# Editing an antibody Fv against a helix-turn-helix protein

The target is a helix-turn-helix domain-containing protein from Bacillales: MSVKQSKKRYAVRVDHDLLEKCARNRELSKKAYRVLLYLLTIADSKEVTEISQKIIADEIDMDKTSVSLALKELKLEGIIEHFPYSQHIMFVNIDEEEEEYL

The starting Fv, with heavy chain (HC) and light chain (LC) each numbered sequentially: VH: DVQLKQSGSSLVQPSQSLSVTCTVSGFLLLYEVIHWVRQSPGKGLEWLGVIQYPRNNRYNAAFISRLSITKDNSKSQVFFKMNSLQARDTAIYYCARFGISSDDYSNRHYWGQGTSVTVSS VL: DIQVTQTPSSLSASLGGKVTITCKTSQDITFVLAWYQHKPGKGPRLLIHYSSYLRPGIPSRFSGSGSGRDYSFSISNLEPEDIATYYCLQLNDYLTFGGGTKLEIK

All structures and outcomes here are computed predictions, untested by experiment.

## HC Tyr31Arg/Ile100Arg

HC Tyr31Arg/Ile100Arg is predicted to be very harmful relative to the starting design, which remains the reference, meaning the best design so far. HC Tyr31 hydrogen-bonds to target Glu20 and lies against Lys21 and Arg24, while HC Ile100 rests on target Lys72, Glu73 and Leu76. The variant cannot be placed reliably. Both patches already carry positive charge, so either arginine may be repelled.

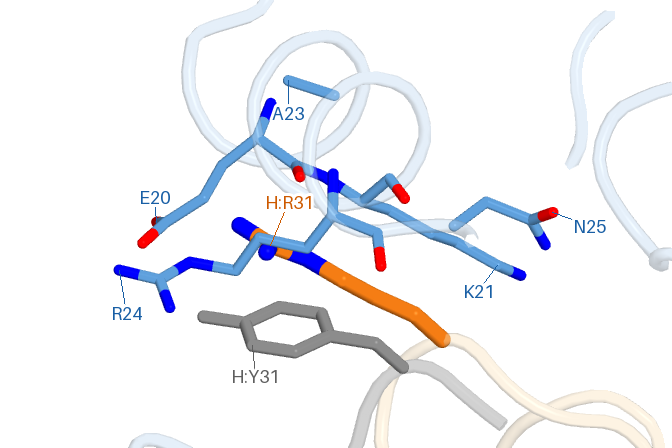
HC Tyr31Arg laid onto the reference pose, with the old side chain gray, the new one orange, and target Glu20, Lys21 and Arg24 blue. Each close-up shows one of several predicted models, with close polar atoms joined by dashes; only those that persist from model to model count as bonds in the text.

## HC Leu28Gly/Phe98Arg

With HC Leu28Gly/Phe98Arg, the modelled interaction gets much weaker. HC Leu28 only grazes target Arg24, as HC Phe98 does target Leu76 and Glu77, yet no dependable binding mode survives. Such light contacts do not explain the loss; these hydrophobic residues may instead support the binder's own loops.

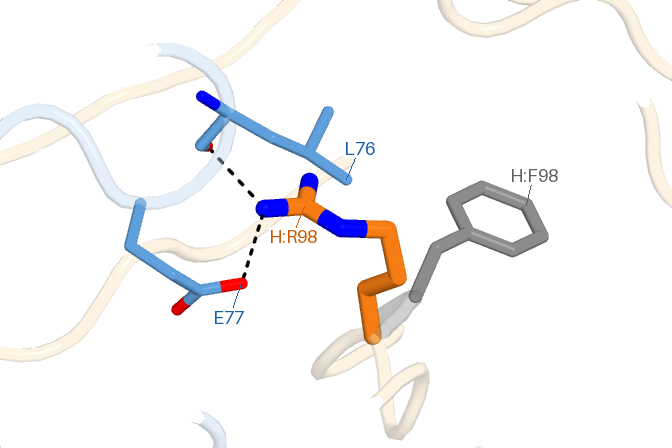
HC Phe98Arg beside target Leu76 and Glu77.

## HC Tyr53Phe/Ile100Leu/Ser106Gln and LC Tyr50Phe

The variant combining HC Tyr53Phe/Ile100Leu/Ser106Gln with LC Tyr50Phe is predicted to bind more weakly. HC Phe53 packs against target Lys21, Val92 and Ile94 but loses tyrosine's hydrogen bond to the target Asp95 backbone. HC Leu100 keeps isoleucine's partners, HC Gln106 stays peripheral, and LC Phe50 settles on target Leu69. With packing gained as well as a bond lost, the cause is unclear.

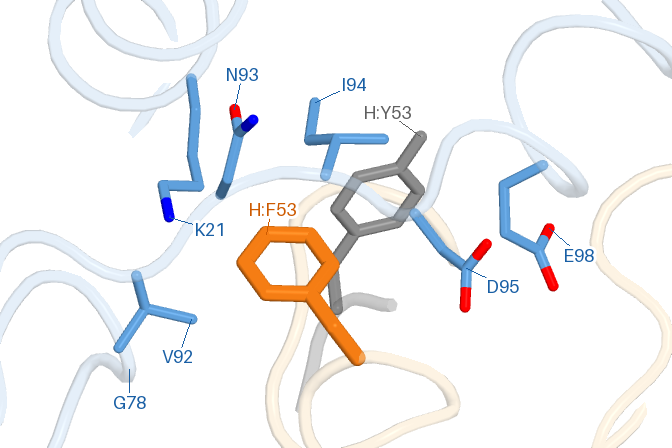
HC Tyr53Phe among target Lys21, Val92, Ile94 and Asp95.

## HC Val33Pro/Tyr53Ser

HC Val33Pro/Tyr53Ser is predicted to be helpful and becomes the reference. HC Pro33 sits against target Glu77, as valine does. The small HC Ser53 gives up packing on target Ile94 and the backbone bond to Asp95, so those contacts appear dispensable. Proline may stiffen CDR-H1, or serine may relieve crowding, but neither edit is tested alone.

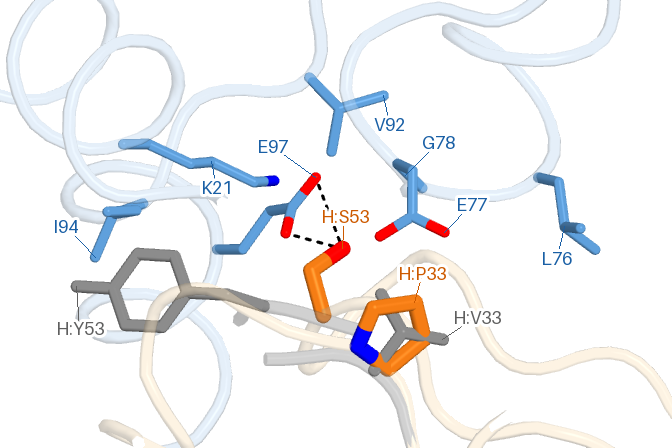
HC Val33Pro/Tyr53Ser with target Lys21, Glu77, Val92 and Ile94.

## HC Arg55Asn/Ile100Tyr

The modelled interaction weakens with HC Arg55Asn/Ile100Tyr. HC position 55 has no lasting target contact before or after. HC Tyr100 keeps target Leu76 but loses Lys72 and Glu73; elsewhere, LC Val32 picks up target Lys72 and HC Leu30 leaves target Ile94. A broad aromatic ring may fit this helix surface less well than a branched aliphatic chain.

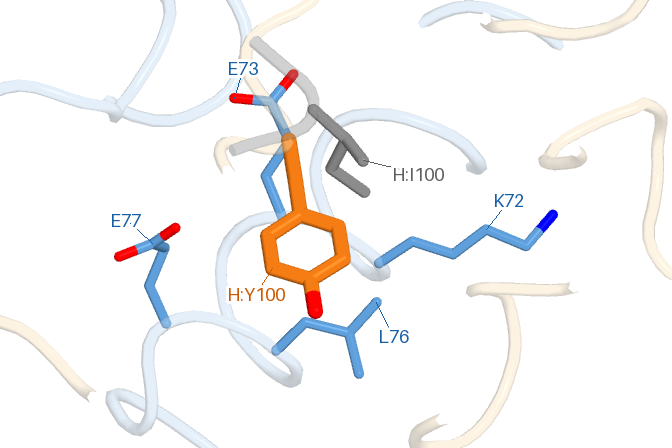
HC Ile100Tyr facing target Lys72, Glu73 and Leu76.

## HC Ser102Glu/Asp103Glu

HC Ser102Glu/Asp103Glu is predicted to be harmful. HC Ser102 hydrogen-bonds to target Ser29 and Glu73, and glutamate trades these bonds for a salt bridge to target Lys31 and packing on Leu69. HC Glu103 preserves aspartate's contacts with target Ser29 and the Lys30 backbone, while LC Phe31 loses target Leu69. The new ion pair may not repay the cost of bringing negative charge near target Glu73.

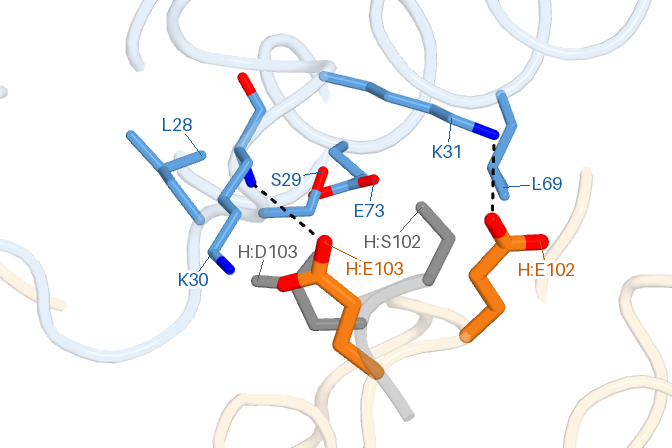
HC Ser102Glu/Asp103Glu with target Ser29, Lys30, Lys31, Leu69 and Glu73.

## HC Ser101Asn and LC Asn92Ser

Pairing HC Ser101Asn with LC Asn92Ser strengthens the modelled interaction, and both edits enter the reference. Where serine only skims the target, HC Asn101 lies against target Glu27 and Ser29 and hydrogen-bonds to the Leu28 backbone. LC Ser92 retains the hydrogen bond and packing with target Lys72. HC Asp103 also gains packing on target Lys30, though HC Ser102 releases target Ser29. The longer polar side chain at HC 101 plausibly reaches this loop better, but the LC edit may contribute.

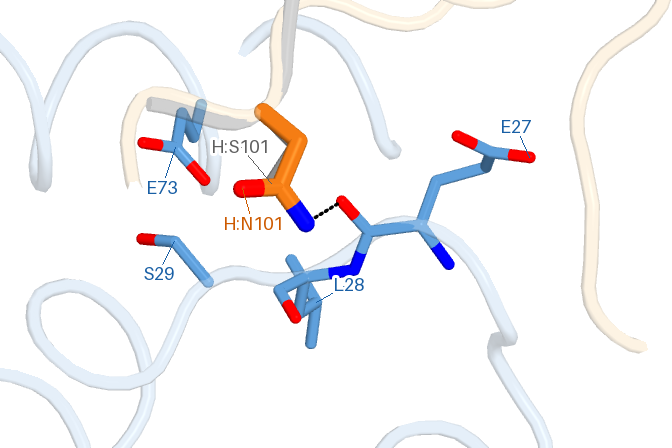
HC Ser101Asn alongside target Glu27, Leu28 and Ser29.

## HC Gly99Ser/Ile100Leu

HC Gly99Ser/Ile100Leu is predicted to be harmless but no improvement, so the reference stands. Glycine hardly reaches the target, whereas HC Ser99 packs against and hydrogen-bonds to target Glu27. HC Leu100 holds target Lys72 and Leu76 but drops Glu73. The gain and loss may cancel.

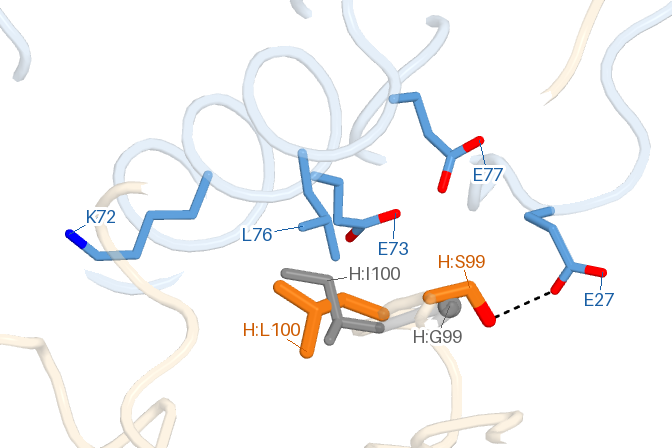
HC Gly99Ser/Ile100Leu near target Glu27, Lys72, Glu73 and Leu76.

## HC Pro33Thr and LC Ser92Tyr

Weaker binding is predicted for HC Pro33Thr with LC Ser92Tyr. HC Thr33 still meets target Glu77. LC Tyr92 stays against target Lys72, but its hydrogen bond moves from that lysine to target Ser68. Losing either proline's rigidity or the bond to lysine could account for the decline.

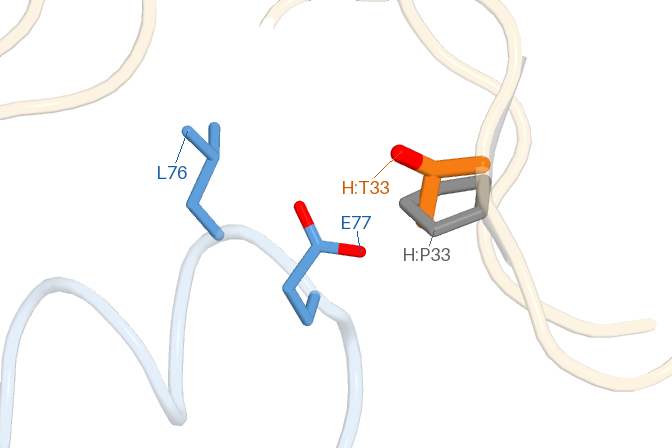
HC Pro33Thr next to target Leu76 and Glu77.

## HC Arg58Pro/Ser102Phe

HC Arg58Pro/Ser102Phe leaves predicted binding about the same and is not kept. HC Pro58 forfeits the salt bridge to target Glu81. HC Phe102 exchanges hydrogen bonding with target Glu73 for packing on Lys31, Leu69 and Ala70, and other HC residues gain contacts with target Lys21, Arg26 and Asn93. Added nonpolar contact may offset the polar losses.

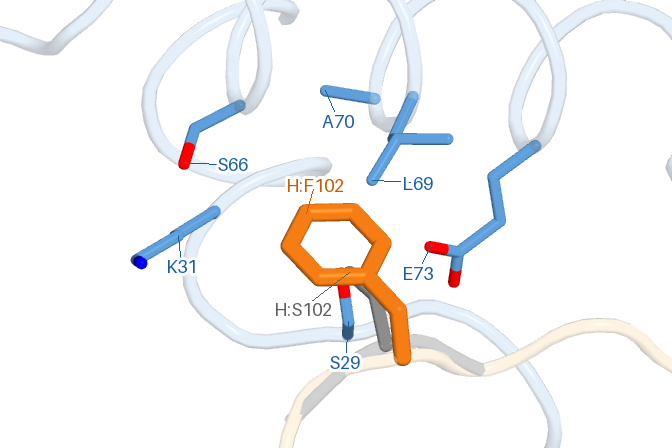
HC Ser102Phe among target Lys31, Leu69, Ala70 and Glu73.

## HC Gln52Arg/Phe98Val/Asn101Tyr and LC Phe31Met

Together, HC Gln52Arg/Phe98Val/Asn101Tyr and LC Phe31Met are predicted to be severely harmful. In the reference, HC Gln52 touches target Gly78, HC Asn101 fits the target's Glu27–Ser29 loop, LC Phe31 covers target Thr65 and Leu69, and HC Phe98 makes little contact. The variant has no trustworthy pose. Tyrosine may be too bulky for that loop, though any of the edits could be responsible.

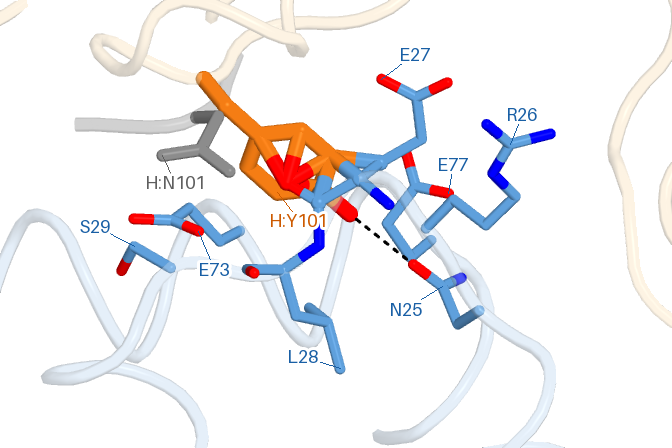
HC Asn101Tyr with target Glu27, Leu28, Ser29 and Glu73.

## HC Arg97Gln and LC Leu91Phe

The modelled interaction gets far weaker with HC Arg97Gln and LC Leu91Phe. Neutral HC Gln97 loses arginine's salt bridge to target Glu77, while LC position 91 merely brushes target Leu76 either way. HC Arg108 takes over the bridge, but HC Asn101 loses its bond to target Leu28 and LC Tyr94 leaves target Lys75. This suggests that the original ion pair helps align the wider interface.

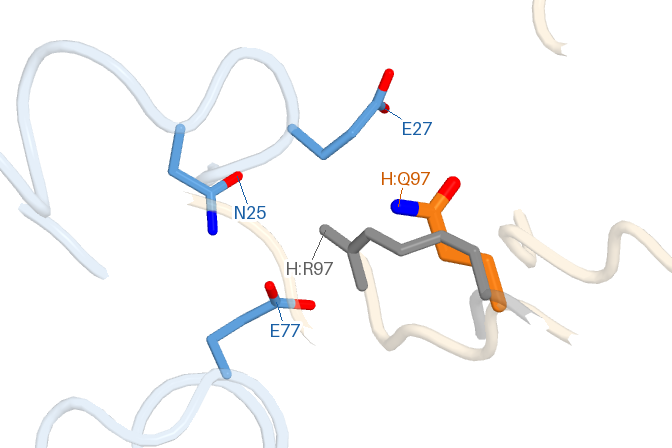
HC Arg97Gln near target Asn25, Glu27 and Glu77.

## HC Leu30Lys/Arg55Gly

HC Leu30Lys/Arg55Gly is predicted to be neutral, leaving the reference in place. Both original residues scarcely touch the target. HC Lys30 now leans on target Ile94, and the HC Gly55 backbone hydrogen-bonds to target Asp95. Extra contacts at the start of the target's acidic tail seem to add little.

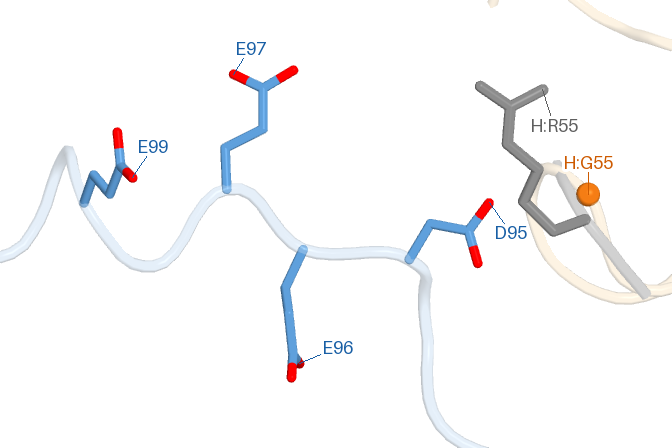
HC Arg55Gly beside target Asp95, Glu96, Glu97 and Glu99.

## HC Ser102Asn/Arg108Thr

With HC Ser102Asn/Arg108Thr, the Fv is predicted to bind much more weakly. HC Ser102 hydrogen-bonds to target Glu73, and HC Arg108 forms a salt bridge with target Glu27; neither replacement keeps a stable contact. Unlike phenylalanine earlier, HC Asn102 offers no packing in return, and the missing charge at HC 108 may compound the loss.

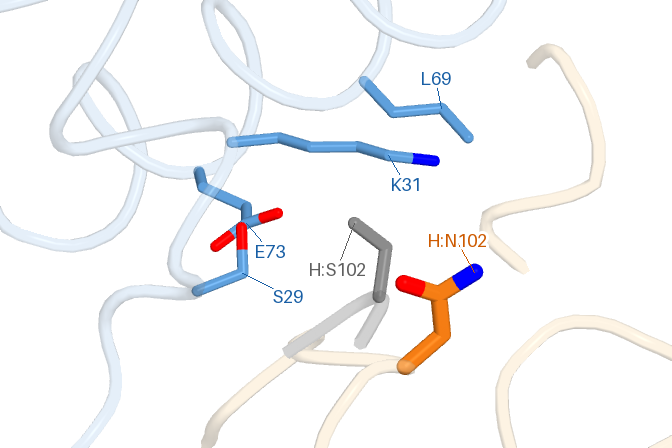
HC Ser102Asn with target Ser29, Lys31, Leu69 and Glu73.

## HC Asn57Thr/Arg58Lys/Gly99Ser/Ile100Leu

The HC Asn57Thr/Arg58Lys/Gly99Ser/Ile100Leu variant is predicted to bind more tightly and becomes the reference. HC position 57 stays off the target, and HC Lys58 preserves the salt bridge to target Glu81. HC Ser99 again bonds to target Glu27, while HC Leu100 keeps only target Leu76. HC Phe27, LC Thr30 and LC Val32 gain contacts with target Arg26, Ser68 and Lys72, respectively, although HC Asn101 loses its bond to target Leu28.

Since HC Gly99Ser/Ile100Leu alone is neutral, the gain appears to need one or both CDR-H2 edits, perhaps through a small shift in how the Fv sits.

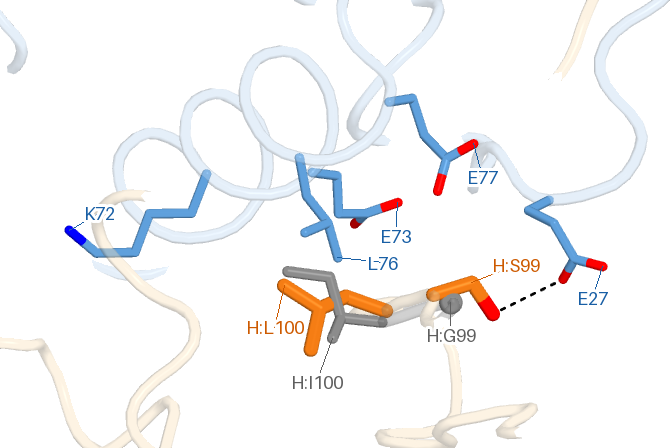
HC Gly99Ser/Ile100Leu facing target Glu27, Lys72, Glu73 and Leu76.

## HC Leu100Lys and LC Ile29Arg

HC Leu100Lys with LC Ile29Arg greatly weakens the modelled interaction. HC Leu100 rests on target Leu76 and LC Ile29 grazes target Lys72, but the variant finds no reliable placement. As with arginine at HC 100, a charge probably suits the leucine surface poorly. LC Arg29 may also repel target Lys72 or disturb its own loop.

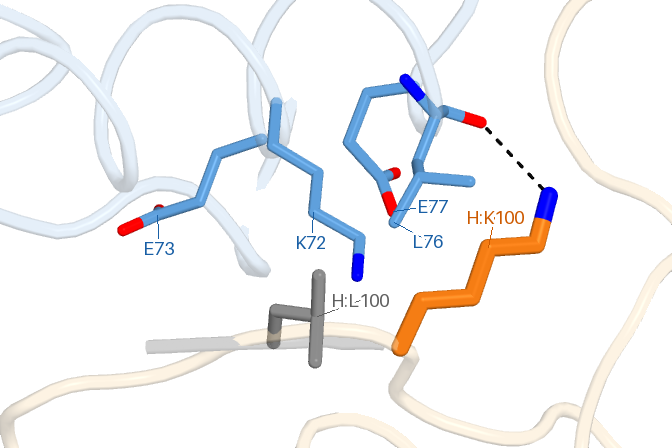
HC Leu100Lys near target Lys72, Glu73, Leu76 and Glu77.

## HC Asn101Asp and LC Ser92Val

Far weaker binding is predicted for HC Asn101Asp with LC Ser92Val. HC Asn101 packs against target Ser29 and LC Ser92 hydrogen-bonds to target Lys72; after the edits, the pose is uncertain. Aspartate may be repelled by target Glu27 and Glu73, and valine has no hydroxyl to offer the lysine. The effects cannot be separated.

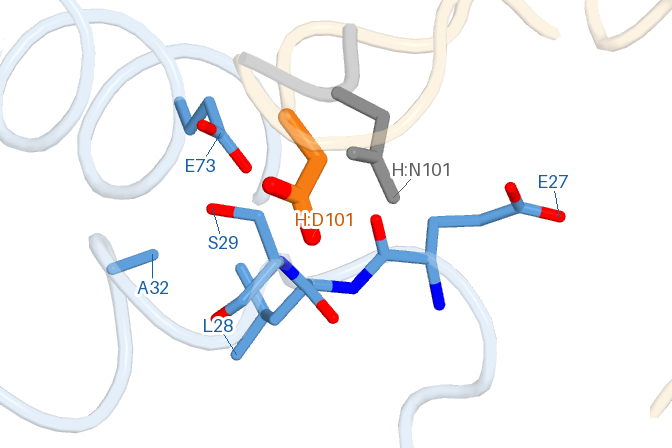
HC Asn101Asp laid onto the reference pose, with target Glu27, Leu28, Ser29 and Glu73.

## The resulting design

The best design overall carries HC Val33Pro/Tyr53Ser/Asn57Thr/Arg58Lys/Gly99Ser/Ile100Leu/Ser101Asn and LC Asn92Ser. It is predicted to bind much more tightly than the start, with a confidently modelled interface.

Its sequence: VH: DVQLKQSGSSLVQPSQSLSVTCTVSGFLLLYEPIHWVRQSPGKGLEWLGVIQSPRNTKYNAAFISRLSITKDNSKSQVFFKMNSLQARDTAIYYCARFSLNSDDYSNRHYWGQGTSVTVSS VL: DIQVTQTPSSLSASLGGKVTITCKTSQDITFVLAWYQHKPGKGPRLLIHYSSYLRPGIPSRFSGSGSGRDYSFSISNLEPEDIATYYCLQLSDYLTFGGGTKLEIK

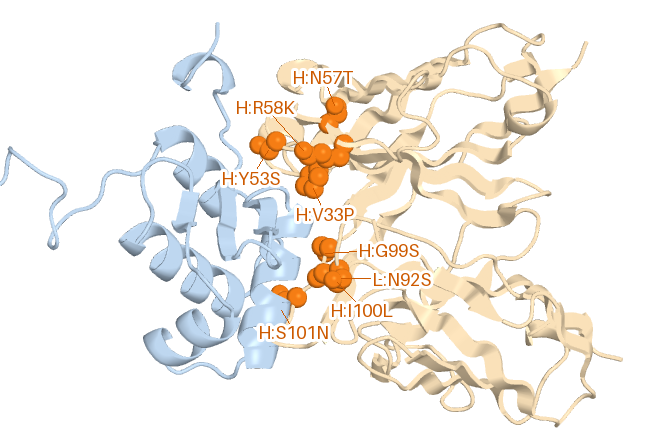
The whole final complex, with the target pale blue, the binder pale orange and side chains that differ from the start as orange spheres.

## What this target wants from a binder

The predictions favor a CDR-H3 that spans the target's Glu27–Ser29 loop and the helix bearing Glu73, Leu76 and Glu77. Because the edits come in groups, preferences at single positions are inferences. HC 100 suits leucine or isoleucine against target Leu76. Its neighbours suit compact, neutral polar side chains: HC Ser99 at target Glu27, HC Asn101 at target Ser29 and HC Ser102 at target Glu73, although phenylalanine appears tolerable at HC 102.

Around this centre, the favored design matches charges. HC Arg97, Arg108 and Lys58 pair with target Glu77, Glu27 and Glu81, respectively, the last bridge apparently being replaceable, and LC Asp93 pairs with target Lys75. It keeps aromatic HC Tyr31 on target Glu20, Lys21 and Arg24, and LC Phe31 on target Thr65 and Leu69. It also combines HC Pro33 with a small HC Ser53, and offers target Lys72 a small hydrogen-bonding partner at LC 92.

The predictions disfavor variants that put positive charge at HC 31 or 100, tyrosine at HC 100 or 101, an acid at HC 101 or 102, or tyrosine or valine at LC 92. They likewise argue against removing HC Arg97 or Arg108, or replacing HC Phe98, however little it touches the target.